# An antibody against a putative bacterial redox protein

Start with a tyrosine. It sits on a strand of our target, a putative redox protein from Gammaproteobacteria, and the heavy-chain loops of an antibody Fv gather around it.

Here is the target: MSKDNANYDLDARNLRCPLPLLKTKMMLSSMKDREILKVVATDSGSYRDIPAFIKSSVHNLISVIFYEDTHEYEFLIEKKDIDNS

And here is the starting antibody: VH: DVQLQESGPSLVKPSQTLSLTCSVTGDSVSSGHWSWIRKFPGNRLEYMGYVTSRGSTIYNPSLKSRISITRDTSKNQYYLDLNSVTTEDTATYYCANLNGEYWGQGTLVTVSA VL: DIVLTQSPATLSVTPGNSVSLSCRASQSDNVLIHWYQQKSHESPRLLIKYDKNRDSGIPSRFSGSGSGTDFTLSINSVETEDFGMYFCQQVLGHPRTFGGGTKLEIK

Predicted complex (target, then binder):
Amino acid sequence: MSKDNANYDLDARNLRCPLPLLKTKMMLSSMKDREILKVVATDSGSYRDIPAFIKSSVHNLISVIFYEDTHEYEFLIEKKDIDNS
Amino acid sequence: DVQLQESGPSLVKPSQTLSLTCSVTGDSVSSGHWSWIRKFPGNRLEYMGYVTSRGSTIYNPSLKSRISITRDTSKNQYYLDLNSVTTEDTATYYCANLNGEYWGQGTLVTVSA
Amino acid sequence: DIVLTQSPATLSVTPGNSVSLSCRASQSDNVLIHWYQQKSHESPRLLIKYDKNRDSGIPSRFSGSGSGTDFTLSINSVETEDFGMYFCQQVLGHPRTFGGGTKLEIK
Repeated sequence: MSKDNANYDLDARNLRCPLPLLKTKMMLSSMKDREILKVVATDSGSYRDIPAFIKSSVHNLISVIFYEDTHEYEFLIEKKDIDNS
Repeated sequence: DVQLQESGPSLVKPSQTLSLTCSVTGDSVSSGHWSWIRKFPGNRLEYMGYVTSRGSTIYNPSLKSRISITRDTSKNQYYLDLNSVTTEDTATYYCANLNGEYWGQGTLVTVSA
Repeated sequence: DIVLTQSPATLSVTPGNSVSLSCRASQSDNVLIHWYQQKSHESPRLLIKYDKNRDSGIPSRFSGSGSGTDFTLSINSVETEDFGMYFCQQVLGHPRTFGGGTKLEIK
């Protein structure tokens, strides 16, 4: 409860927009309800675009972390099925 | 259950350093992201900064020259140091995890001559 | 800094009625909103994460919505334990910032 472990990891470092977002969408589409995806990206566009996509979807954004020393953005996302509303 | 508890002085004199400790139980300081937040008289909240699980820090630019957030993973604690305080630093200080799911009870610190 | 303007400053309601609390951001980019409740002599309590996601254990009468610069916390059928202060926080921009709060009080 206090800490989430990811079922899947997507390494999107050194990929440019829109690839980190597209790969995130592809991973989520193949996942089961309530599974957790961790995405790591370095593109600053992903810091805007991935949360915006999740906000407009049925999925849950669990966390967004910026690591200033490595310039990495980390997203934890919970897959939600449409029929779970 | 994760619990956070602030400790430190309730009275600090101007120009001194305000030092607070957050003790964490039910989770490891080394694996989480931990923040300091303060509430001024009049209900204004200010996010002071945080330390990540990797040990990197992010500070509010308004405090950057005066603030230090550190941790001691062997004691499962993290700390706030705020240098050169003035009466405008009088506030209730809270420790919390980054997303605000767990908060300490808060500790009132008064800066007064 | 991203400024969050909460309105109204005070909202009086009779228990059983529904209310909406407003949080307006100074920009549309890099804004994701958490909502907190803080009762007298207590620490803040997280209600809503990332605009719309209720935190664990939060009653379903609380809901979050919004887009662009306008964000709303809705409380359906206010209960007596709901009176207190409500704050919005944006968590994507740097520094993270809070709104000035809305006091929910009994009418």

The structures and binding effects that follow are all computed, and would need experiments to confirm them. H: and L: mark the antibody's heavy and light chains, each numbered sequentially; residues without a prefix belong to the target.

Our tyrosine is Y67, and H:H33, H:T52 and H:R54 lie against it. The light chain meets the earlier part of that strand, L61 to V64, and a helix bearing Y47, P51 and K55. Each step makes one or more swaps in the baseline, the best design so far.

1. H:D27R/H:Y102T/L:V31I is expected to leave the complex about as strong as before. These positions are peripheral. H:27 only grazes the target's N-terminus with either charge, H:102 gives up a faint touch on M1, and L:31 still just brushes K55. The baseline stays.

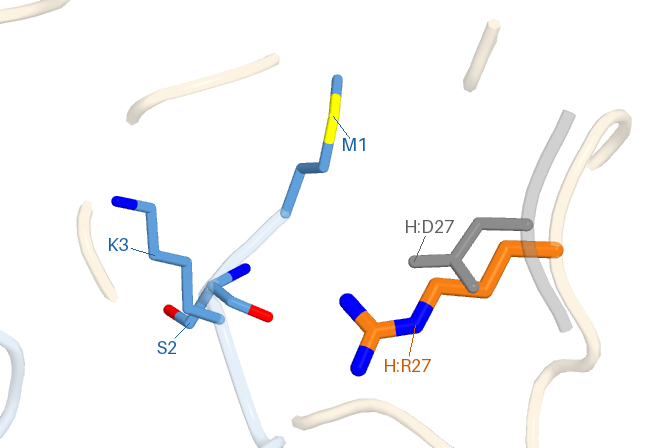
H:D27R near target M1, S2 and K3, with the old side chain gray, the new one orange and the target's residues blue. The close-ups each come from a single predicted structure, whose polar contacts are dashed; some don't hold up in repeat predictions, and the text doesn't count them.

2. Provided L:H94L is present, the binder's predicted hold tightens. The histidine in CDR-L3 has no steady partner, whereas leucine settles against the ring of F66. Across the chain boundary, H:Y50 gains a hydrogen bond to the F66 backbone. Either contact could account for the gain, and this becomes the baseline.

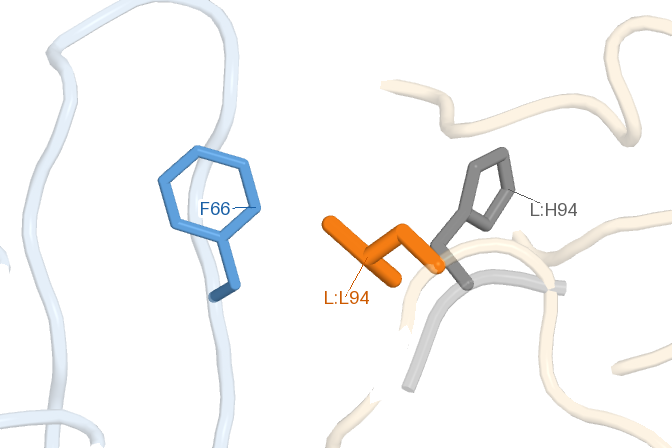
L:H94L beside target F66.

3. Here's my read on H:I58L/H:L98Y: probably a gain in affinity. H:58 lies against F66 and E68 before and after. In CDR-H3, leucine only skims V64 and I65, while tyrosine rests on I65 and hydrogen-bonds to the V64 backbone. H:Y50 also reaches I65, though H:N99 loses its bond to the I62 backbone. The new tyrosine looks the likelier cause, but the swaps come together, and both go forward.

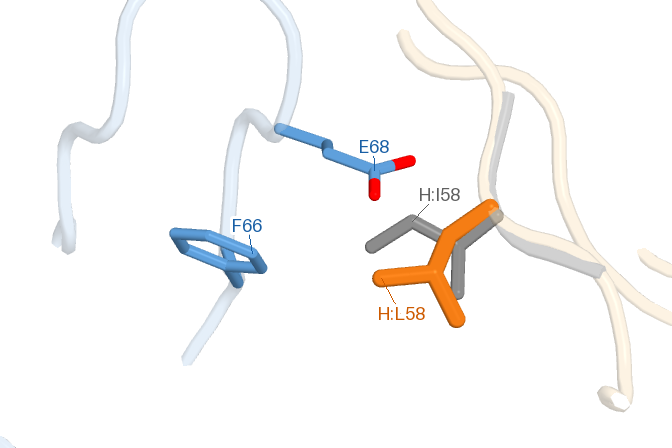
H:I58L with target F66 and E68.

4. With L:L32Y/L:D51Q, the binder is predicted to hold about as firmly. The larger tyrosine in CDR-L1 contacts P51, K55 and L61 and bonds to the helix backbone. Neutral glutamine still touches K55 but forfeits the aspartate's salt bridge. Gain and loss may cancel, and we keep neither swap.

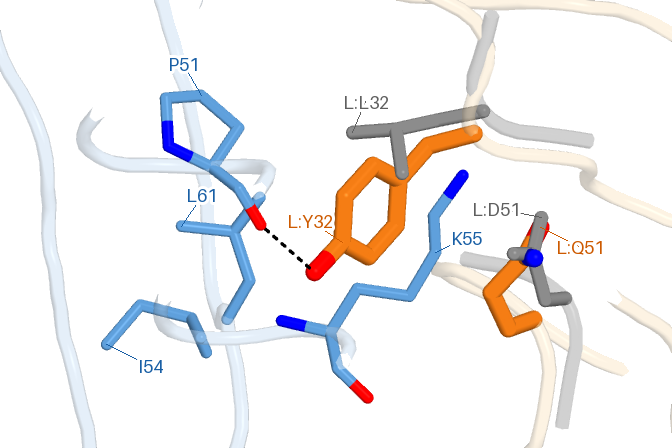
L:L32Y/L:D51Q among target P51, I54, K55 and L61.

5. Note that H:N99H is expected to make no real difference. Asparagine, in CDR-H3, now only grazes I62 and S63, and histidine only grazes S63. Little changes hands, and the baseline stands.

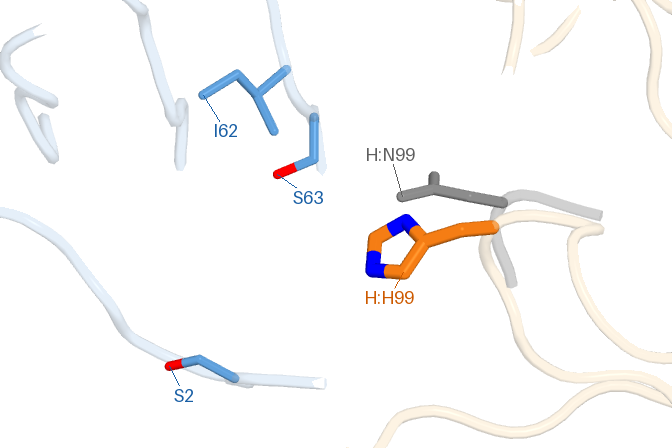
H:N99H near target S2, I62 and S63.

6. Given H:D27Y/H:H33V/H:T52F, the modelled hold loosens sharply. H:27 stays on M1, and phenylalanine keeps the threonine's contacts with I65 and Y67. But the shorter valine loses Y67 and hardly reaches I65, H:Y50 lets go of the strand, and H:L58 leaves F66. A gap at H:33, crowding at H:52, or both may be unseating the heavy chain. We discard the set.

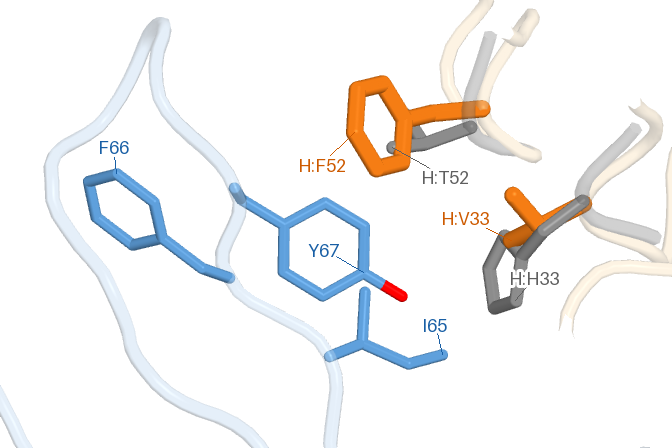
H:T52F/H:H33V with target I65, F66 and Y67.

7. My read on H:G32D/H:N99H/L:R96F is that affinity probably rises. H:32 has no steady contact either way, H:H99 now rests on S63, and L:F96 brushes Y47 where arginine had no partner. Meanwhile H:R54 trades its hydrogen bond to T70 for a salt bridge with E74. Since H:N99H alone was neutral, the gain seems to need at least one of its companions. All three enter the baseline.

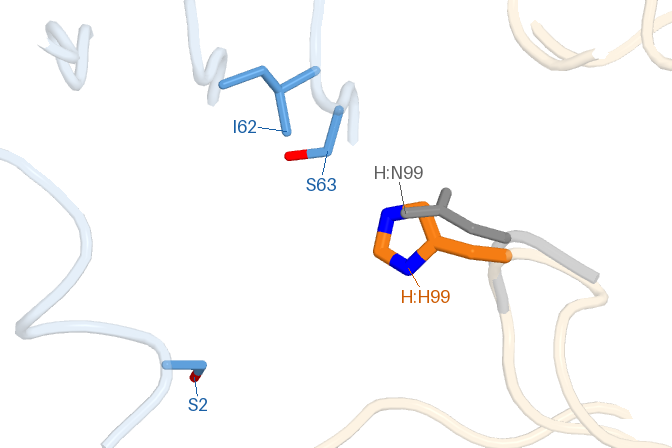
H:N99H shown with target S2, I62 and S63.

8. With H:Y98L/L:F96V, the binder holds less firmly in the prediction. Leucine still covers I65, but it has no hydroxyl to offer the V64 backbone. The small valine falls short of Y47, and the bridge from H:R54 to E74 disappears. We cannot divide the loss between the swaps, and we take neither.

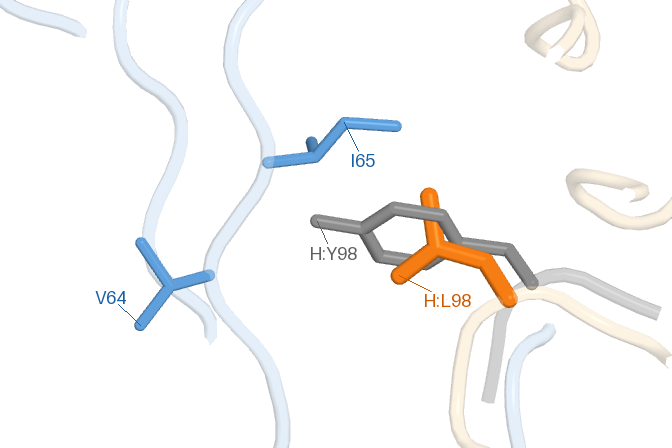
H:Y98L beside target V64 and I65.

9. H:T57N/H:Y98R/L:N53Y is expected to weaken the complex greatly. H:57 still just skims E68, and arginine preserves the tyrosine's contacts with V64 and I65. In CDR-L2, L:Y53 lies on N60 and L61, bonding to the backbone of H59 instead of L61. Farther off, L:L92 loses P51 and V64. That lost nonpolar contact, or a charge placed beside I65, may be the cost. The baseline stays.

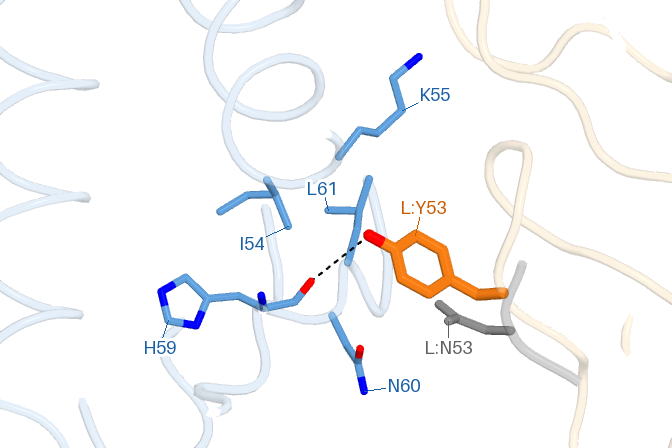
L:N53Y among target I54, K55, H59, N60 and L61.

10. If H:Y98F/L:N53I/L:L94Y is present, the predicted hold loosens. Phenylalanine keeps I65 and isoleucine finds N60, but these nonpolar side chains cannot replace the hydrogen bonds to the V64 and L61 backbone. Bulky L:Y94 makes no steady contact, and H:L58 slips off F66 as well. Each swap gives something up, so none can be singled out, and none is kept.

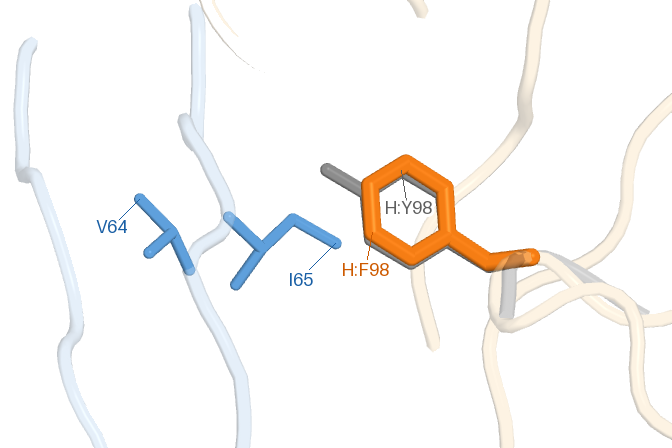
H:Y98F beside target V64 and I65.

11. My read on H:Y50T/L:Y50D is a probable large loss of affinity. Each tyrosine lays its ring on the strand and bonds to its backbone: H:Y50 at I65 and F66, L:Y50 along L61 to V64. Threonine makes no steady contact, and aspartate merely grazes N60 and L61. Both seem too short for the job, so the tyrosines stay.

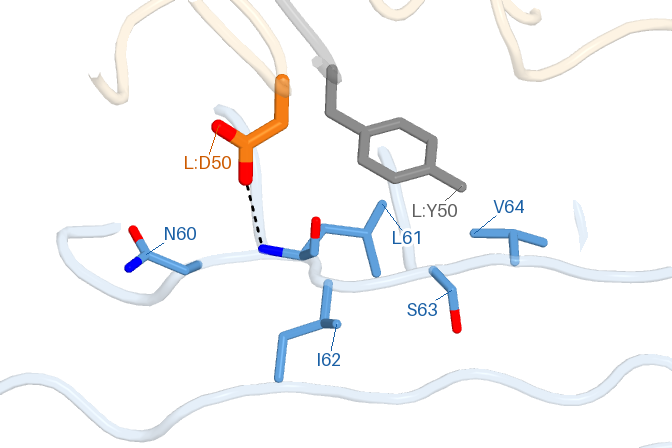
L:Y50D along target N60, L61, I62, S63 and V64.

12. With H:T57I, the computed hold is about as firm as before. Polar or nonpolar, this CDR-H2 side chain hardly meets E68. Its neighbour H:S56 shifts from D69 to Y67 with no apparent benefit, and we keep the threonine.

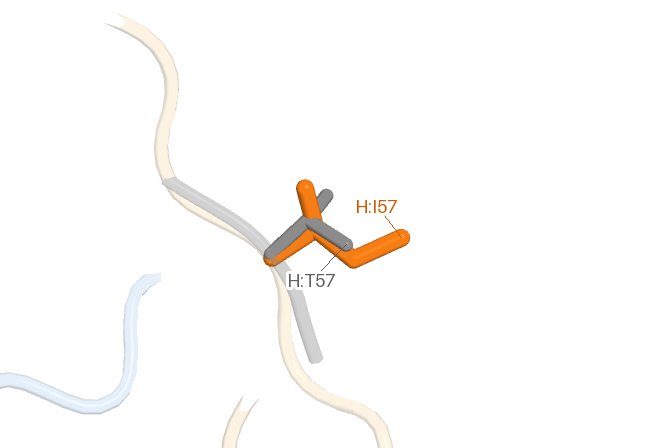
H:T57I, with no target residue close enough to draw.

13. Note that H:L58W is expected to leave the complex essentially unchanged. Tryptophan lies on F66 as leucine does, while H:H99 loses S63. There seems to be room for a larger side chain here, but no reward for it. Leucine stays.

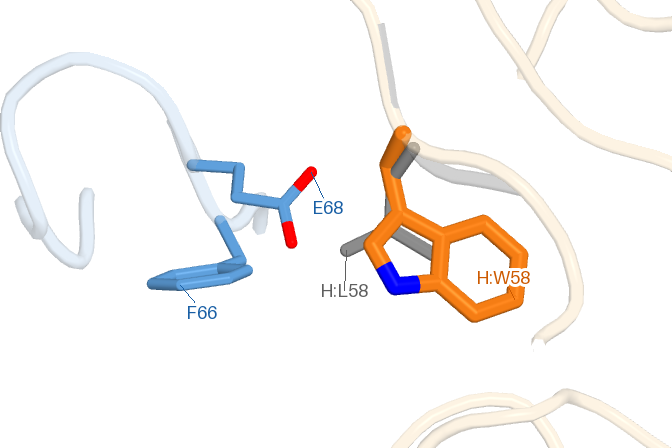
H:L58W with target F66 and E68.

14. Provided L:L94H is present, the predicted hold stays about level. This reverses step 2, yet histidine now rests on F66, and H:Y50 keeps its backbone bond. Perhaps the swaps adopted since then support that arrangement without leucine's help. A swap's value can depend on its surroundings. The baseline keeps L:L94.

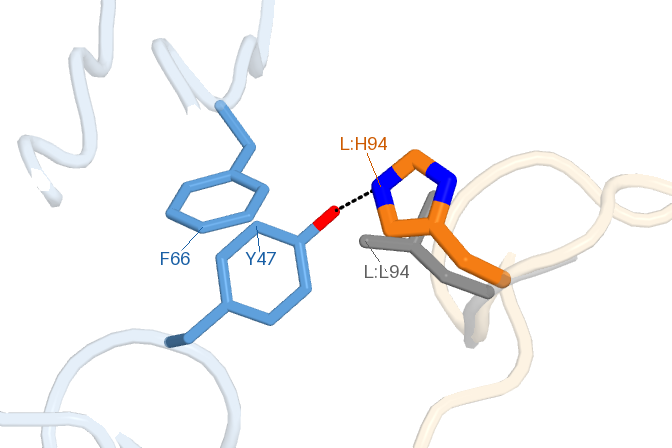
L:L94H near target Y47 and F66.

15. Here's my read on H:Y50R/H:L58P/L:L92Y: probably a steep fall in affinity. Arginine keeps the bond to the F66 backbone but loses I65, and proline leaves F66 for E68. L:Y92 retains Y47 without the leucine's contacts on P51 and V64. The whole antibody shifts, and H:T52 parts from I65 and Y67. Polar bonds apparently cannot make up for so much lost nonpolar contact, and we drop the set.

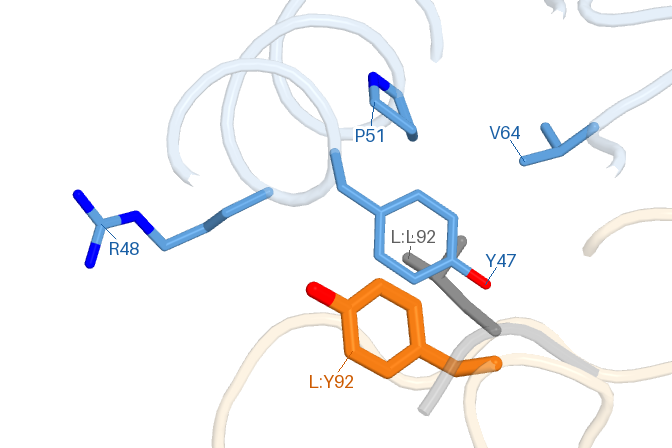
L:L92Y among target Y47, R48, P51 and V64.

16. With H:L58H/L:D51E, the binder is modelled as holding about as firmly. Histidine exchanges contact with F66 for a hydrogen bond to E68. Glutamate keeps the negative charge, and with it the salt bridge to K55. These look like even trades, and the baseline stands.

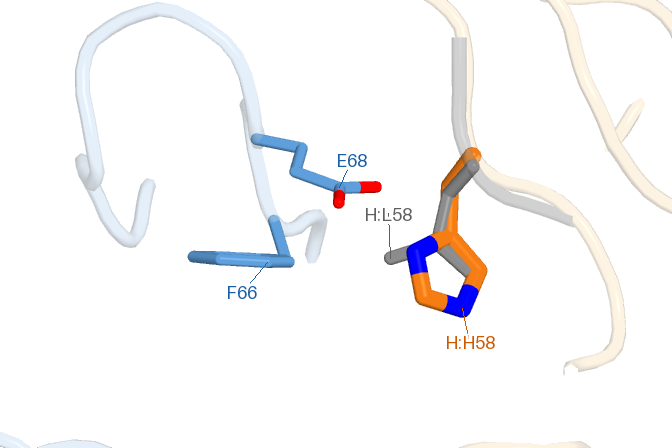
H:L58H with target F66 and E68.

17. H:Y50V/H:Y98H/L:Y50L is expected to weaken the complex severely. H:V50 has no steady partner, H:H98 keeps only I65, and L:L50 keeps only L61. The tyrosines' hydrogen bonds to the V64 and F66 backbone all vanish. As in step 11, shorter side chains seem unable to span the distance to the strand. We keep the tyrosines.

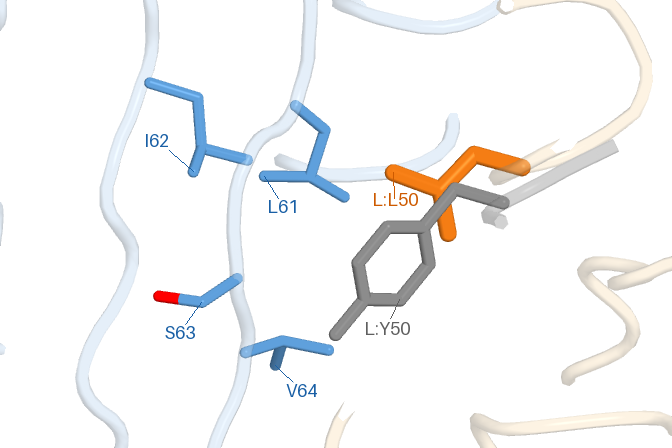
L:Y50L along target L61, I62, S63 and V64.

18. Given H:S56K, the predicted hold loosens. Lysine beside acidic D69 sounds attractive, but it only touches that residue, as serine does, and forms no salt bridge. H:R54 loses E74 and returns to T70, H:T52 loses I65, and L:L92 loses its bond to Y47. The long, charged side chain may be nudging the antibody out of position. Serine stays.

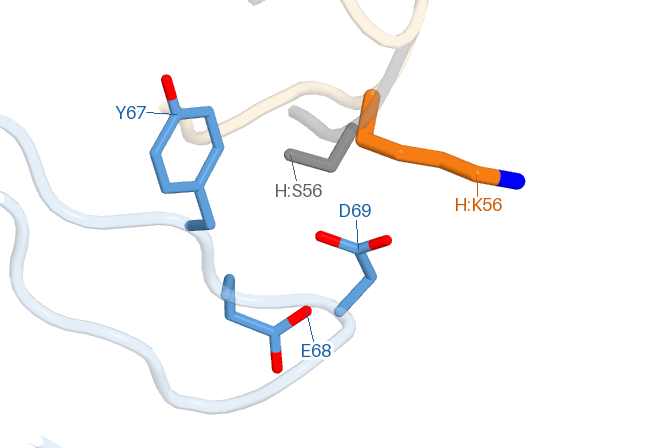
H:S56K near target Y67, E68 and D69.

So the best design is the baseline from step 7, carrying H:G32D/H:I58L/H:L98Y/H:N99H/L:H94L/L:R96F. Its predicted binding is far better than at the start, and its interface is modelled with confidence.

Here is its sequence: VH: DVQLQESGPSLVKPSQTLSLTCSVTGDSVSSDHWSWIRKFPGNRLEYMGYVTSRGSTLYNPSLKSRISITRDTSKNQYYLDLNSVTTEDTATYYCANYHGEYWGQGTLVTVSA VL: DIVLTQSPATLSVTPGNSVSLSCRASQSDNVLIHWYQQKSHESPRLLIKYDKNRDSGIPSRFSGSGSGTDFTLSINSVETEDFGMYFCQQVLGLPFTFGGGTKLEIK

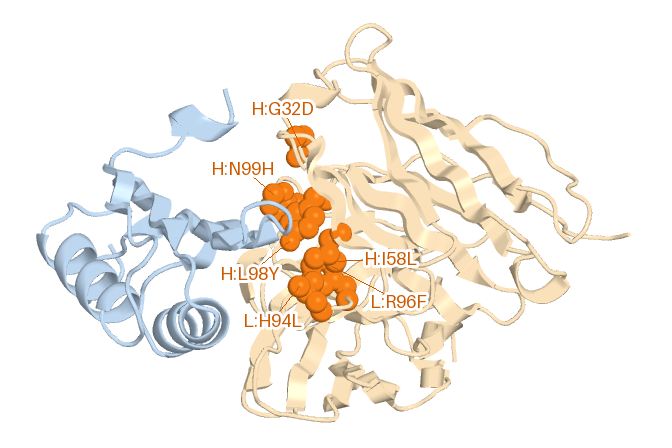
The final complex, with the target pale blue, the binder pale orange and the side chains that differ from the start as orange spheres.

What does this target want? Above all, the predictions favor a binder that covers the strand from L61 to Y67 and hydrogen-bonds to its backbone. Tyrosine does both at H:50, H:98 and L:50. Every design replacing any of these fares worse, though always with other swaps alongside. L:N53 adds a backbone bond at L61, and H:H33 and H:T52 sit well against I65 and Y67.

On the helix, the predictions favor leucine at L:92, spanning Y47, P51 and the strand's V64, and an acidic side chain at L:51 suits K55. At the other end, H:R54 pairs with E72 and E74, with a small serine nearby at H:56. Around F66 there is more freedom: leucine serves at H:58 and L:94, but tryptophan at the first or histidine at the second does about as well.

They argue against shortening the tyrosines or stripping their hydroxyls, against combining a smaller H:33 with a bulkier H:52, and against changes that pull L:92 off P51 and V64. And they warn against lysine at H:56: an opposite charge nearby is no guarantee of a salt bridge.